Fitting a nanobody to a mixed greasy and charged face of a RhuM family protein

The target, a RhuM family protein from Eubacteriales, offers its binder a face with several chemistries side by side. A greasy strand runs through the middle, a helix with polar and acidic residues flanks it, and basic residues line another edge. A binder has to bury oil against the strand without stranding the polar and charged groups around it. The binder here is a nanobody, numbered sequentially along its chain. The structures and the binding outcomes below were all computed, and none was measured in a laboratory.

Target sequence: MNEIVLFTDGEKNIEVQVSPDKETVWLTQKQMEELFDVKHVTISEHINNILSSGELDETSVGFSDKSSGGRKPKIYNLDMILSVGYRVNSKRGIAFRRWAKSH

Starting nanobody, the first reference: QVQLVESGGGLVQAGDSLRLSCAASGRTSSLLVLGWFRQAPGKERERVASILTRTGITDYADSVKGRFTISRDNAKRTLYLQMNTLKPEDTAVYYCAAISINSDLYWGQGTQVTVSS

Computed backbone of the complex, before any changes:
């Protein structure tokens, strides 16, 4: 089971799913939008480019455990999160990279 | 565009086995992740199993580990769920799901599985 850990930069709190072996973390696209403070289409465009170029493969994408209430069951691992973060170059993205390295 | 159609559901007794199939058509070469979800009345739709299309790496919900096996036949573009040692709590509508390289999510229409005690 994934464990929930809180990431914060003092302004925003993001609940991050950590894999049982603590080797990766997972976020939904909505959580990445909140983390990087960018719009849905921007995140979608970056993810599409990252996958289609071959920078990351299918191991960076997965299904979440539940699907309900309009939530889509797509989640993205740490490699994808970091790759998107470099493309959007946000202050919170830099903080998240530092946080992820300590975990 | 991708279309997913499940089949193989039905009424069985506890302890029985059943195999579900999901036929995929359309641009199936773009699919990265395939999976099975299920939804019992009054409950959220939950992930049962998933498989990565290129590496074949699988993952299972704890409640089905050791009893269910996800597999695929690339030539027939078909995803399977082999369900062994069925229990009444496995009763649900089972859905096939896929994620494409464009991050699009596709669902099948669902197939009912009913396990009587």
């Amino acid at each position: 089971m994934n464990e929930i850990v809180l990431f914060t930069d003092g302004e925003k709190n993001i609940e991050v799913q950590v894999s049982p072996d603590k080797e990766t973390v997972w976020l939904t696209q909505k959580q990445m939008e909140e983390l990087f403070d960018v719009k849905h289409v921007t995140i979608s465009e970056h993810i599409n480019n990252i996958l289609s170029s071959g920078e990351l493969d299918e191991t960076s994408v997965g299904f979440s455990d539940k699907s309900s209430g309009g939530r889509k069951p797509k989640i993205y691992n740490l490699d994808m999160i970091l790759s998107v973060g470099y493309r959007v170059n946000s202050k919170r993205g830099i903080a998240f990279r530092r946080w992820a390295k300590s975990h | 565009q991708v279309q997913l159609v499940e089949s193989g559901g039905g009424l069985v007794q506890a302890g029985d086995s059943l195999r579900l199939s999901c036929a995929a058509s359309g641009r199936t070469s773009s699919l990265l992740v395939l999976g099975w979800f299920r939804q019992a009345p009054g409950k959220e739709r939950e992930r049962v199993a998933s498989i990565l299309t290129r590496t074949g790496i699988t993952d299972y919900a704890d409640s089905v580990k050791g009893r269910f096996t996800i597999s695929r036949d690339n030539a027939k573009r078909t995803l399977y769920l082999q369900m062994n040692t069925l229990k009444p709590e496995d009763t649900a509508v089972y859905y096939c799901a896929a994620i494409s390289i464009n991050s699009d999510l596709y669902w099948g229409q669902g197939t009912q599985v009913t396990v009587s005690s």

In the starting model, the nanobody's Val33, Phe37, Ala97 and Ile99 covered the target's Phe63, with Val33 and Ile99 also reaching Val61. Arg54 in CDR2 paired with the target's Glu58, while Ser103 in CDR3 hydrogen-bonded to Lys74 and Tyr76.

The first candidate combined I57R in CDR2 with N102Y in CDR3, and it was predicted to be neutral. Residue 57 had no steady target contact before or after. Asn102 had only grazed the target's Asn48, whereas Tyr102 lay against Ser52. Leu32 lost its contact with Leu51 as Leu105 gained one with Lys74, so the small changes may have offset each other. The reference stayed as it was.

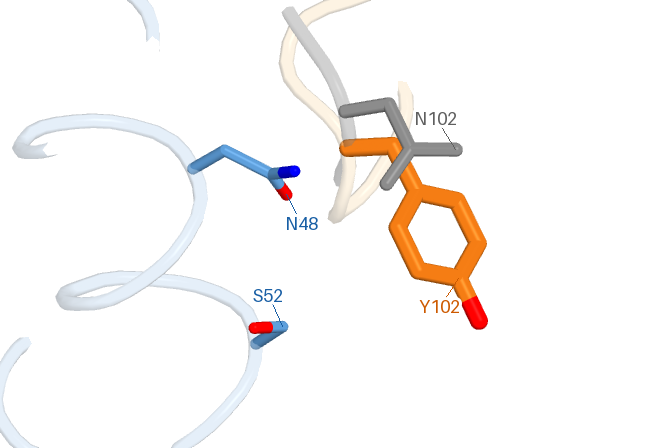
N102Y beside the target's Asn48 and Ser52, with the old side chain in gray, the new one in orange and the target's residues in blue. Only one of the repeated predictions is pictured each time, with dashes for its possible hydrogen bonds; the text counts only contacts that most of the models share.

R54Q in CDR2 and S103V in CDR3 came next, and the pair is expected to be a much weaker binder. Arg54 had formed a salt bridge with Glu58, and Ser103 had hydrogen-bonded to Tyr76 through its side chain. Gln carries no charge and Val cannot hydrogen-bond through its side chain, which probably hurt, though the model gave no reliable placement from which to apportion blame. The reference was kept.

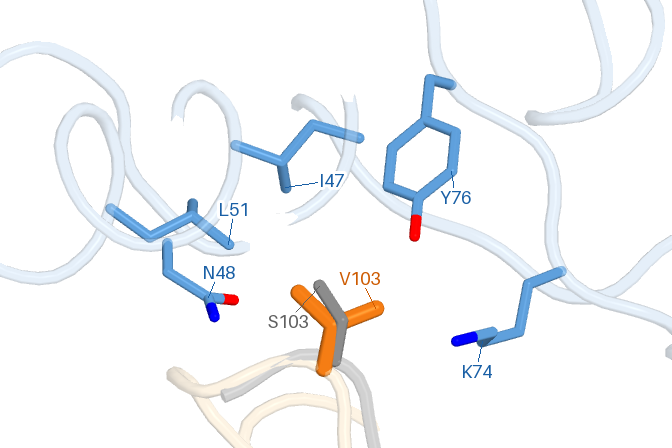
S103V, laid onto the earlier design's pose, near the target's Ile47, Asn48, Leu51, Lys74 and Tyr76.

The next candidate paired T53S in CDR2 with S103N in CDR3. It ranked higher in the predictions and became the new reference. Ser53 made the same marginal contact with Glu58 that Thr53 had. Asn103 kept the backbone hydrogen bond to Lys74, and its side chain hydrogen-bonded to both Lys74 and Tyr76 while also touching Ile47. The larger polar side chain is the likelier source of the gain, although the two mutations were not separated.

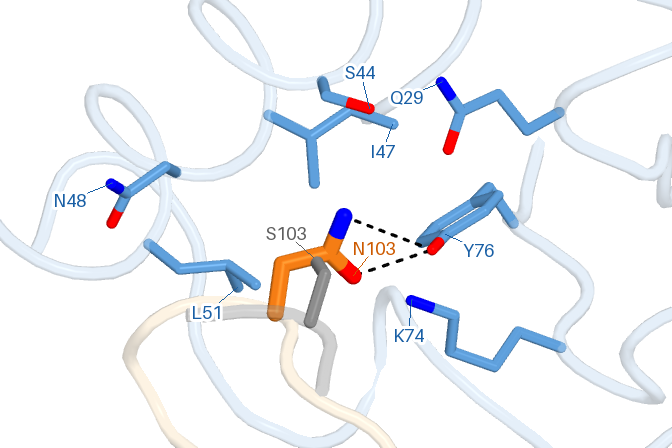
S103N near the target's Gln29, Ser44, Ile47, Asn48, Leu51, Lys74 and Tyr76.

Two CDR3 mutations followed, A97Q and I101V, and together they were predicted to be strongly deleterious. Ala97 had sat against Phe63, and Ile101 against Leu51 and Ser52. A bulkier, polar Gln seems a poor match for a greasy contact, but the new complex could not be placed with confidence, so this remains a guess. The reference did not change.

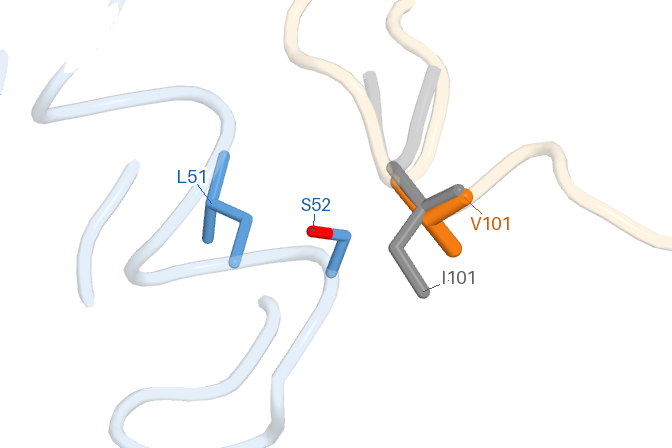
I101V, laid onto the earlier design's pose, beside the target's Leu51 and Ser52.

With V33M in CDR1 and N103D in CDR3, the candidate ranked far lower than the reference, which was retained. Val33 had covered Phe63, and Asn103 had bonded to Lys74 and Tyr76. A negative Asp might have been expected to suit the positive Lys74, so charge alone does not account for the result. With no dependable pose, the contacts cannot explain it.

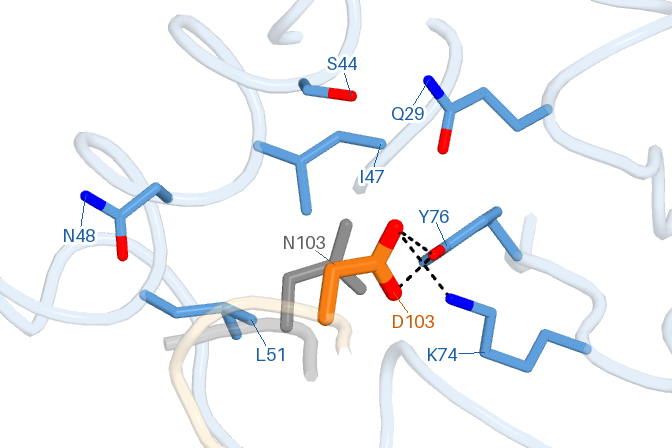
N103D near the target's Gln29, Ser44, Ile47, Asn48, Leu51, Lys74 and Tyr76.

N102A and N103G, neighbors in CDR3, were then tried together; the result is expected to be a far weaker binder, and the reference stood. Asn102 had made only marginal contact with Asn48 and Ser52, but Asn103 had held Lys74 and Tyr76. Gly has no side chain to replace those hydrogen bonds, a plausible reason for the loss, although no trustworthy pose was obtained.

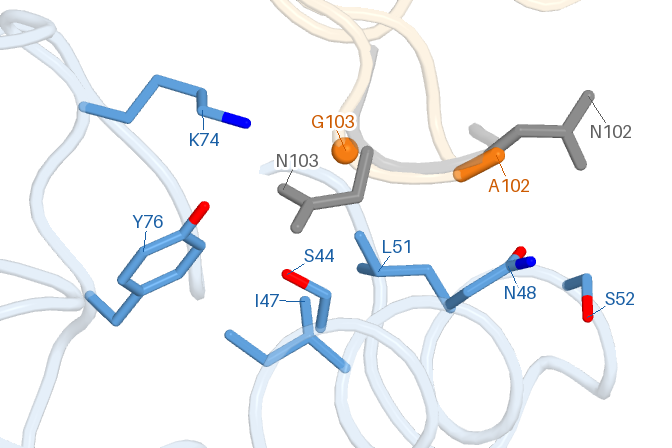
N103G and N102A, laid onto the earlier design's pose, near the target's Ser44, Ile47, Asn48, Leu51, Ser52, Lys74 and Tyr76.

L52F in CDR2 came with N103S in CDR3, a return to the starting residue at 103. This candidate was predicted to be deleterious, and it was not carried forward. Phe52 rested against Glu58 and Thr59 just as Leu52 had. Ser103 kept its hydrogen bonds to Lys74 and Tyr76 but lost the side-chain contacts with Ile47 and Tyr76, perhaps because Ser is smaller than Asn.

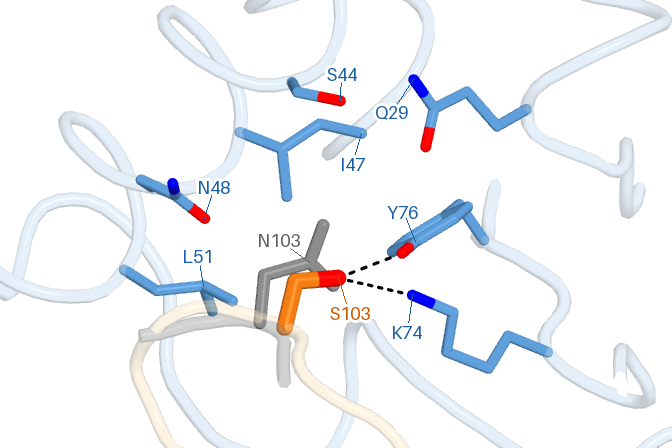
N103S near the target's Gln29, Ser44, Ile47, Asn48, Leu51, Lys74 and Tyr76.

The next mutations were T55S in CDR2 and I99M in CDR3, and the candidate ranked lower, leaving the reference in place. Ser55 kept the backbone hydrogen bond to Glu58 but lost the one from its side chain. Met99 still covered Val61, Phe63 and Lys74 and added Tyr76. Meanwhile, Arg45 and Arg47 in the framework lost backbone hydrogen bonds to Ser67 and Asp65. Those losses may have outweighed the extra contact at Tyr76.

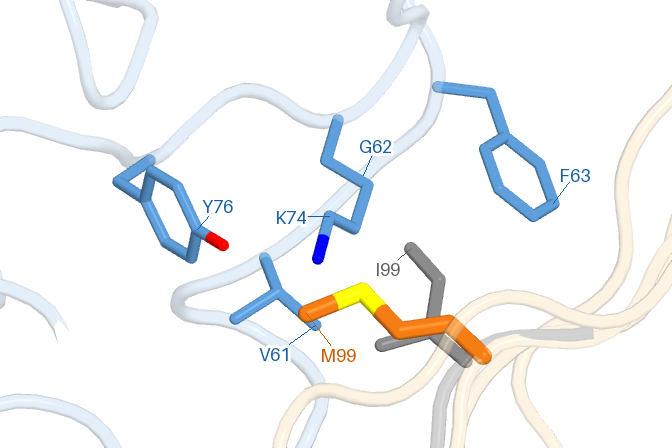
I99M near the target's Val61, Gly62, Phe63, Lys74 and Tyr76.

L34Y in CDR1 and L105W in CDR3 both brought in large aromatic rings, and the combination was predicted to be severely deleterious. The reference remained. Leu34 had been at the fringe of Phe63, while Leu105 had rested on Lys72, Pro73 and Lys74. The added bulk may not have fitted, but the modelled complex was too uncertain to show where.

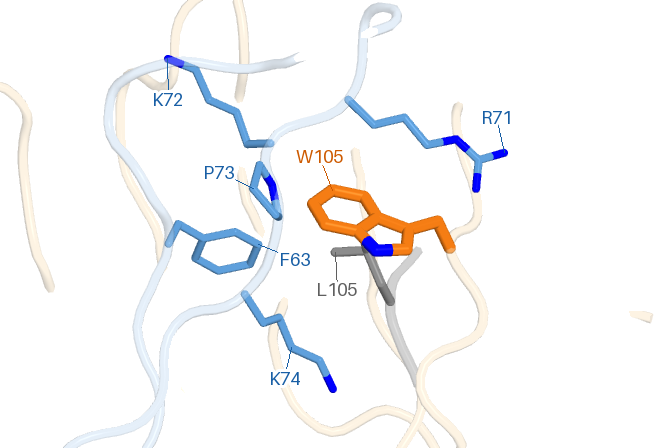
L105W near the target's Phe63, Arg71, Lys72, Pro73 and Lys74.

T55Q in CDR2 was then joined by N102Y in CDR3, seen once before. The pair is expected to be a stronger binder than the reference, and it took its place. Gln55 kept the backbone hydrogen bond to Glu58 without the side-chain one that Thr55 had made. Tyr102 now lay against Asn48 and Ser52, where Asn102 had made only slight contact. The broader aromatic surface may have helped, but N102Y had looked neutral alongside I57R, so it cannot be given the credit alone.

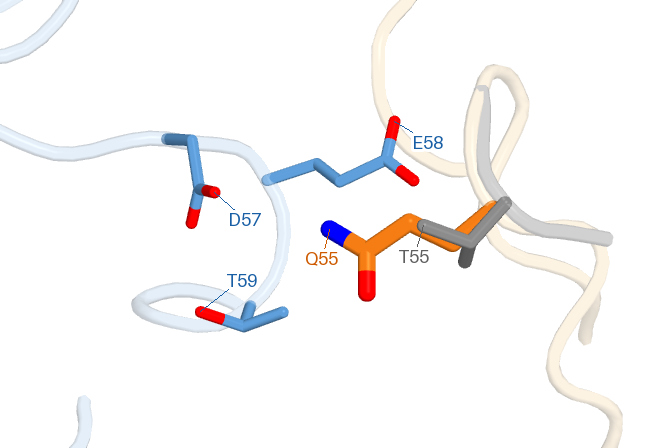
T55Q near the target's Asp57, Glu58 and Thr59.

S53N in CDR2 and N103L in CDR3 made a candidate that ranked far below the new reference, which was kept. Ser53 had hydrogen-bonded to Glu58, and Asn53 only skimmed it. Leu103 touched Ile47, Asn48 and Tyr76 and kept its backbone bond to Lys74, but the side-chain hydrogen bonds to Lys74 and Tyr76 were gone. Greasy contact apparently did not make up for lost polar bonds.

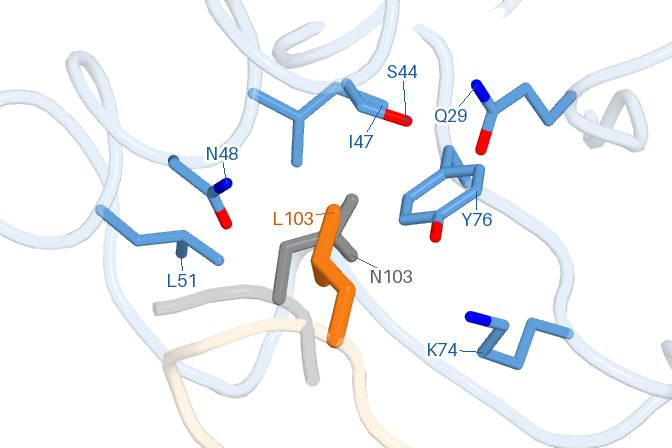
N103L near the target's Gln29, Ser44, Ile47, Asn48, Leu51, Lys74 and Tyr76.

The following candidate placed two lysines, L52K in CDR2 and I101K in CDR3. It was predicted to be beneficial and became the reference. Lys52 stayed against Glu58, and its side chain gained a hydrogen bond to the backbone of Val61. Lys101 gave up Leu51 but formed a backbone-to-backbone hydrogen bond with Ser52. Arg47 lost its salt bridge with Asp65. A positive charge near Glu58 is a reasonable explanation for part of the gain, though the lysines were not tested apart.

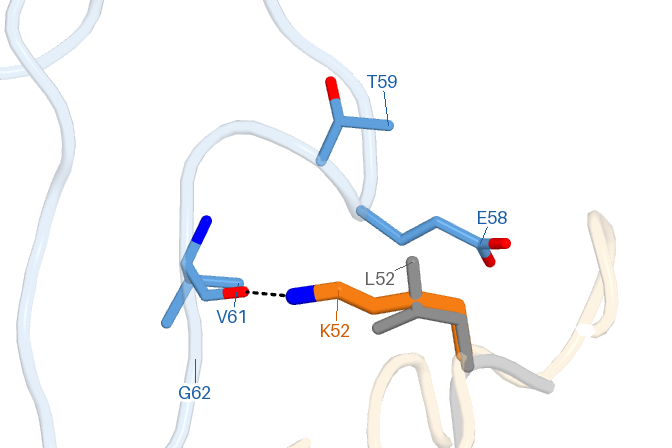
L52K near the target's Glu58, Thr59, Val61 and Gly62.

A98I and L105I, both in CDR3, came next, and the candidate is expected to be a much weaker binder. The reference held. Ile98 stayed at the edge of Phe63, as Ala98 had. Ile105 kept Phe63 and Pro73 but lost Lys74, while Arg47 and Tyr102 lost hydrogen bonds to Phe63 and Asn48. Branched side chains may fit less well here, but these modest changes do not fully explain so large a drop.

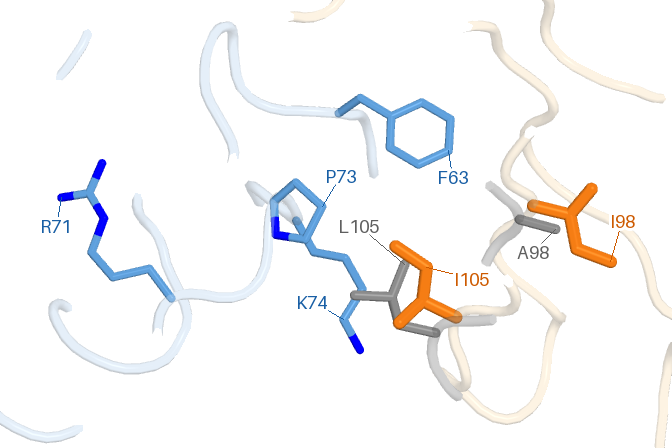
L105I and A98I near the target's Phe63, Arg71, Pro73 and Lys74.

K52H in CDR2 and N103W in CDR3 were tried together and predicted to be heavily deleterious, so the reference was unchanged. Lys52 had bonded to the backbone of Val61, and Asn103 to Lys74 and Tyr76. Trp is far larger than Asn and may not fit in its place, but without a reliable pose neither mutation can be singled out.

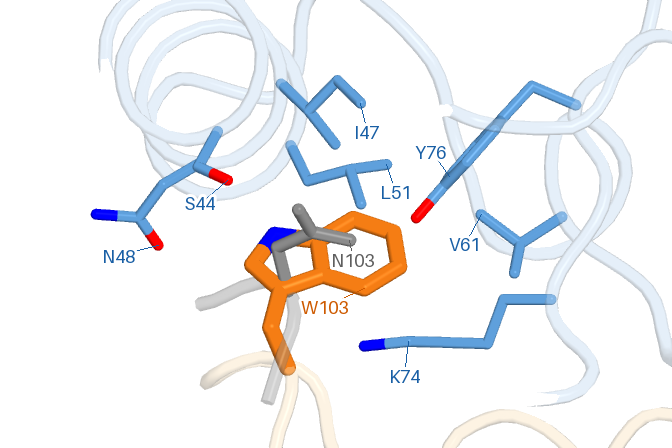
N103W near the target's Ser44, Ile47, Asn48, Leu51, Val61, Lys74 and Tyr76.

G35P in CDR1 was paired with a second use of L105I in CDR3, and this candidate too ranked far lower; the reference stayed. Gly35 had only brushed Phe63, and Leu105 had covered Phe63, Pro73 and Lys74. Pro is much more rigid than Gly and may have disturbed the loop, but the complex was not confidently modelled.

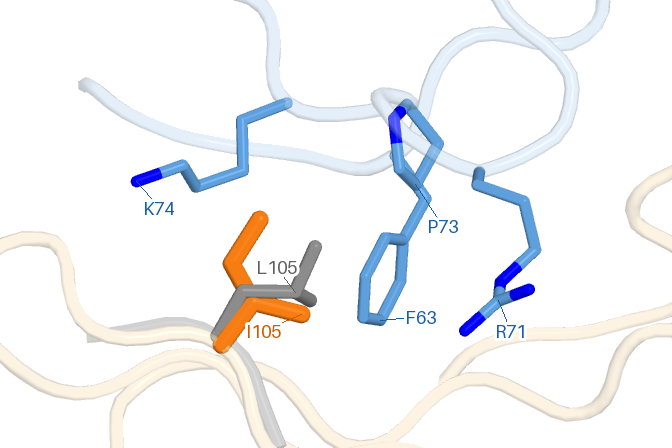
L105I, laid onto the earlier design's pose, near the target's Phe63, Arg71, Pro73 and Lys74.

In CDR3, A98W and K101S were then introduced together. The outcome was a far weaker predicted binder, and the reference was retained. Trp98 found no steady target contact. Ser101 lost the backbone hydrogen bond to Ser52 and made only fleeting contact with Asn48 and Leu51, while Tyr102 lost its hold on Ser52 and its bond to Asn48. A large ring at 98 may have pushed the loop out of place.

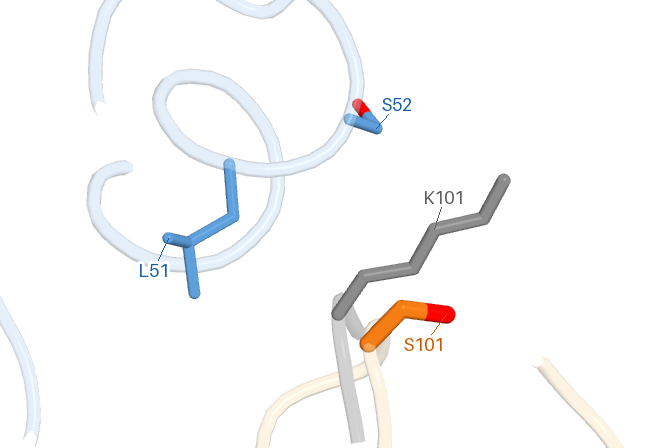
K101S beside the target's Leu51 and Ser52.

S50N in CDR2 and Y102F in CDR3 gave a candidate predicted to be neutral, so the reference was not replaced. Asn50 rested on Phe63, which Ser50 had hardly met. Phe102 kept Ser52 but lost Asn48, including the backbone hydrogen bond. Arg47 regained its salt bridge with Asp65, which may have balanced that loss.

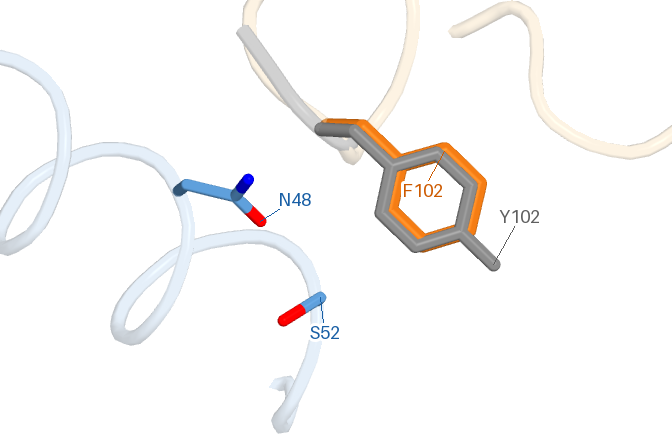
Y102F beside the target's Asn48 and Ser52.

The best design overall was therefore the one that introduced the two lysines. It carries L52K, T53S, T55Q, I101K, N102Y and S103N, and it is expected to be a far stronger binder than the starting nanobody.

Final nanobody: QVQLVESGGGLVQAGDSLRLSCAASGRTSSLLVLGWFRQAPGKERERVASIKSRQGITDYADSVKGRFTISRDNAKRTLYLQMNTLKPEDTAVYYCAAISKYNDLYWGQGTQVTVSS

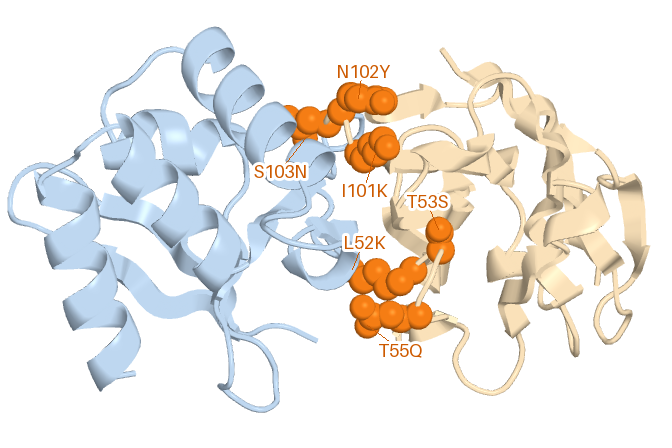
The whole final complex, with the target in pale blue, the binder in pale orange and the side chains that differ from the start as orange spheres.

The predictions favor a binder that treats each part of this face differently. Against the target's Val61 and Phe63 they favor compact, greasy residues: Val33, Ala97 and Ile99, with Ala98 left small beside them. Toward Glu58, they favor Lys52 and Arg54 for their positive charge, and Gln55, which in the final model also hydrogen-bonds to Asp57. Position 103 gives the most consistent lesson. Asn did best there, bonding to Lys74 and Tyr76, while Ser ranked lower and Val, Asp, Gly, Leu and Trp fared far worse, always with a second mutation present. At 102 an aromatic residue is favored, and Phe seemed to serve about as well as Tyr. Lys101 is worth keeping for its backbone bond to Ser52, and Leu105 for its cover of Phe63, Pro73 and Lys74, since Trp and Ile both appeared only in much weaker predicted binders. What the predictions advise against is bulk at 98 or 105, and greasy or oversized side chains at 103. Because every candidate carried two mutations, each of these preferences is a lead to test singly.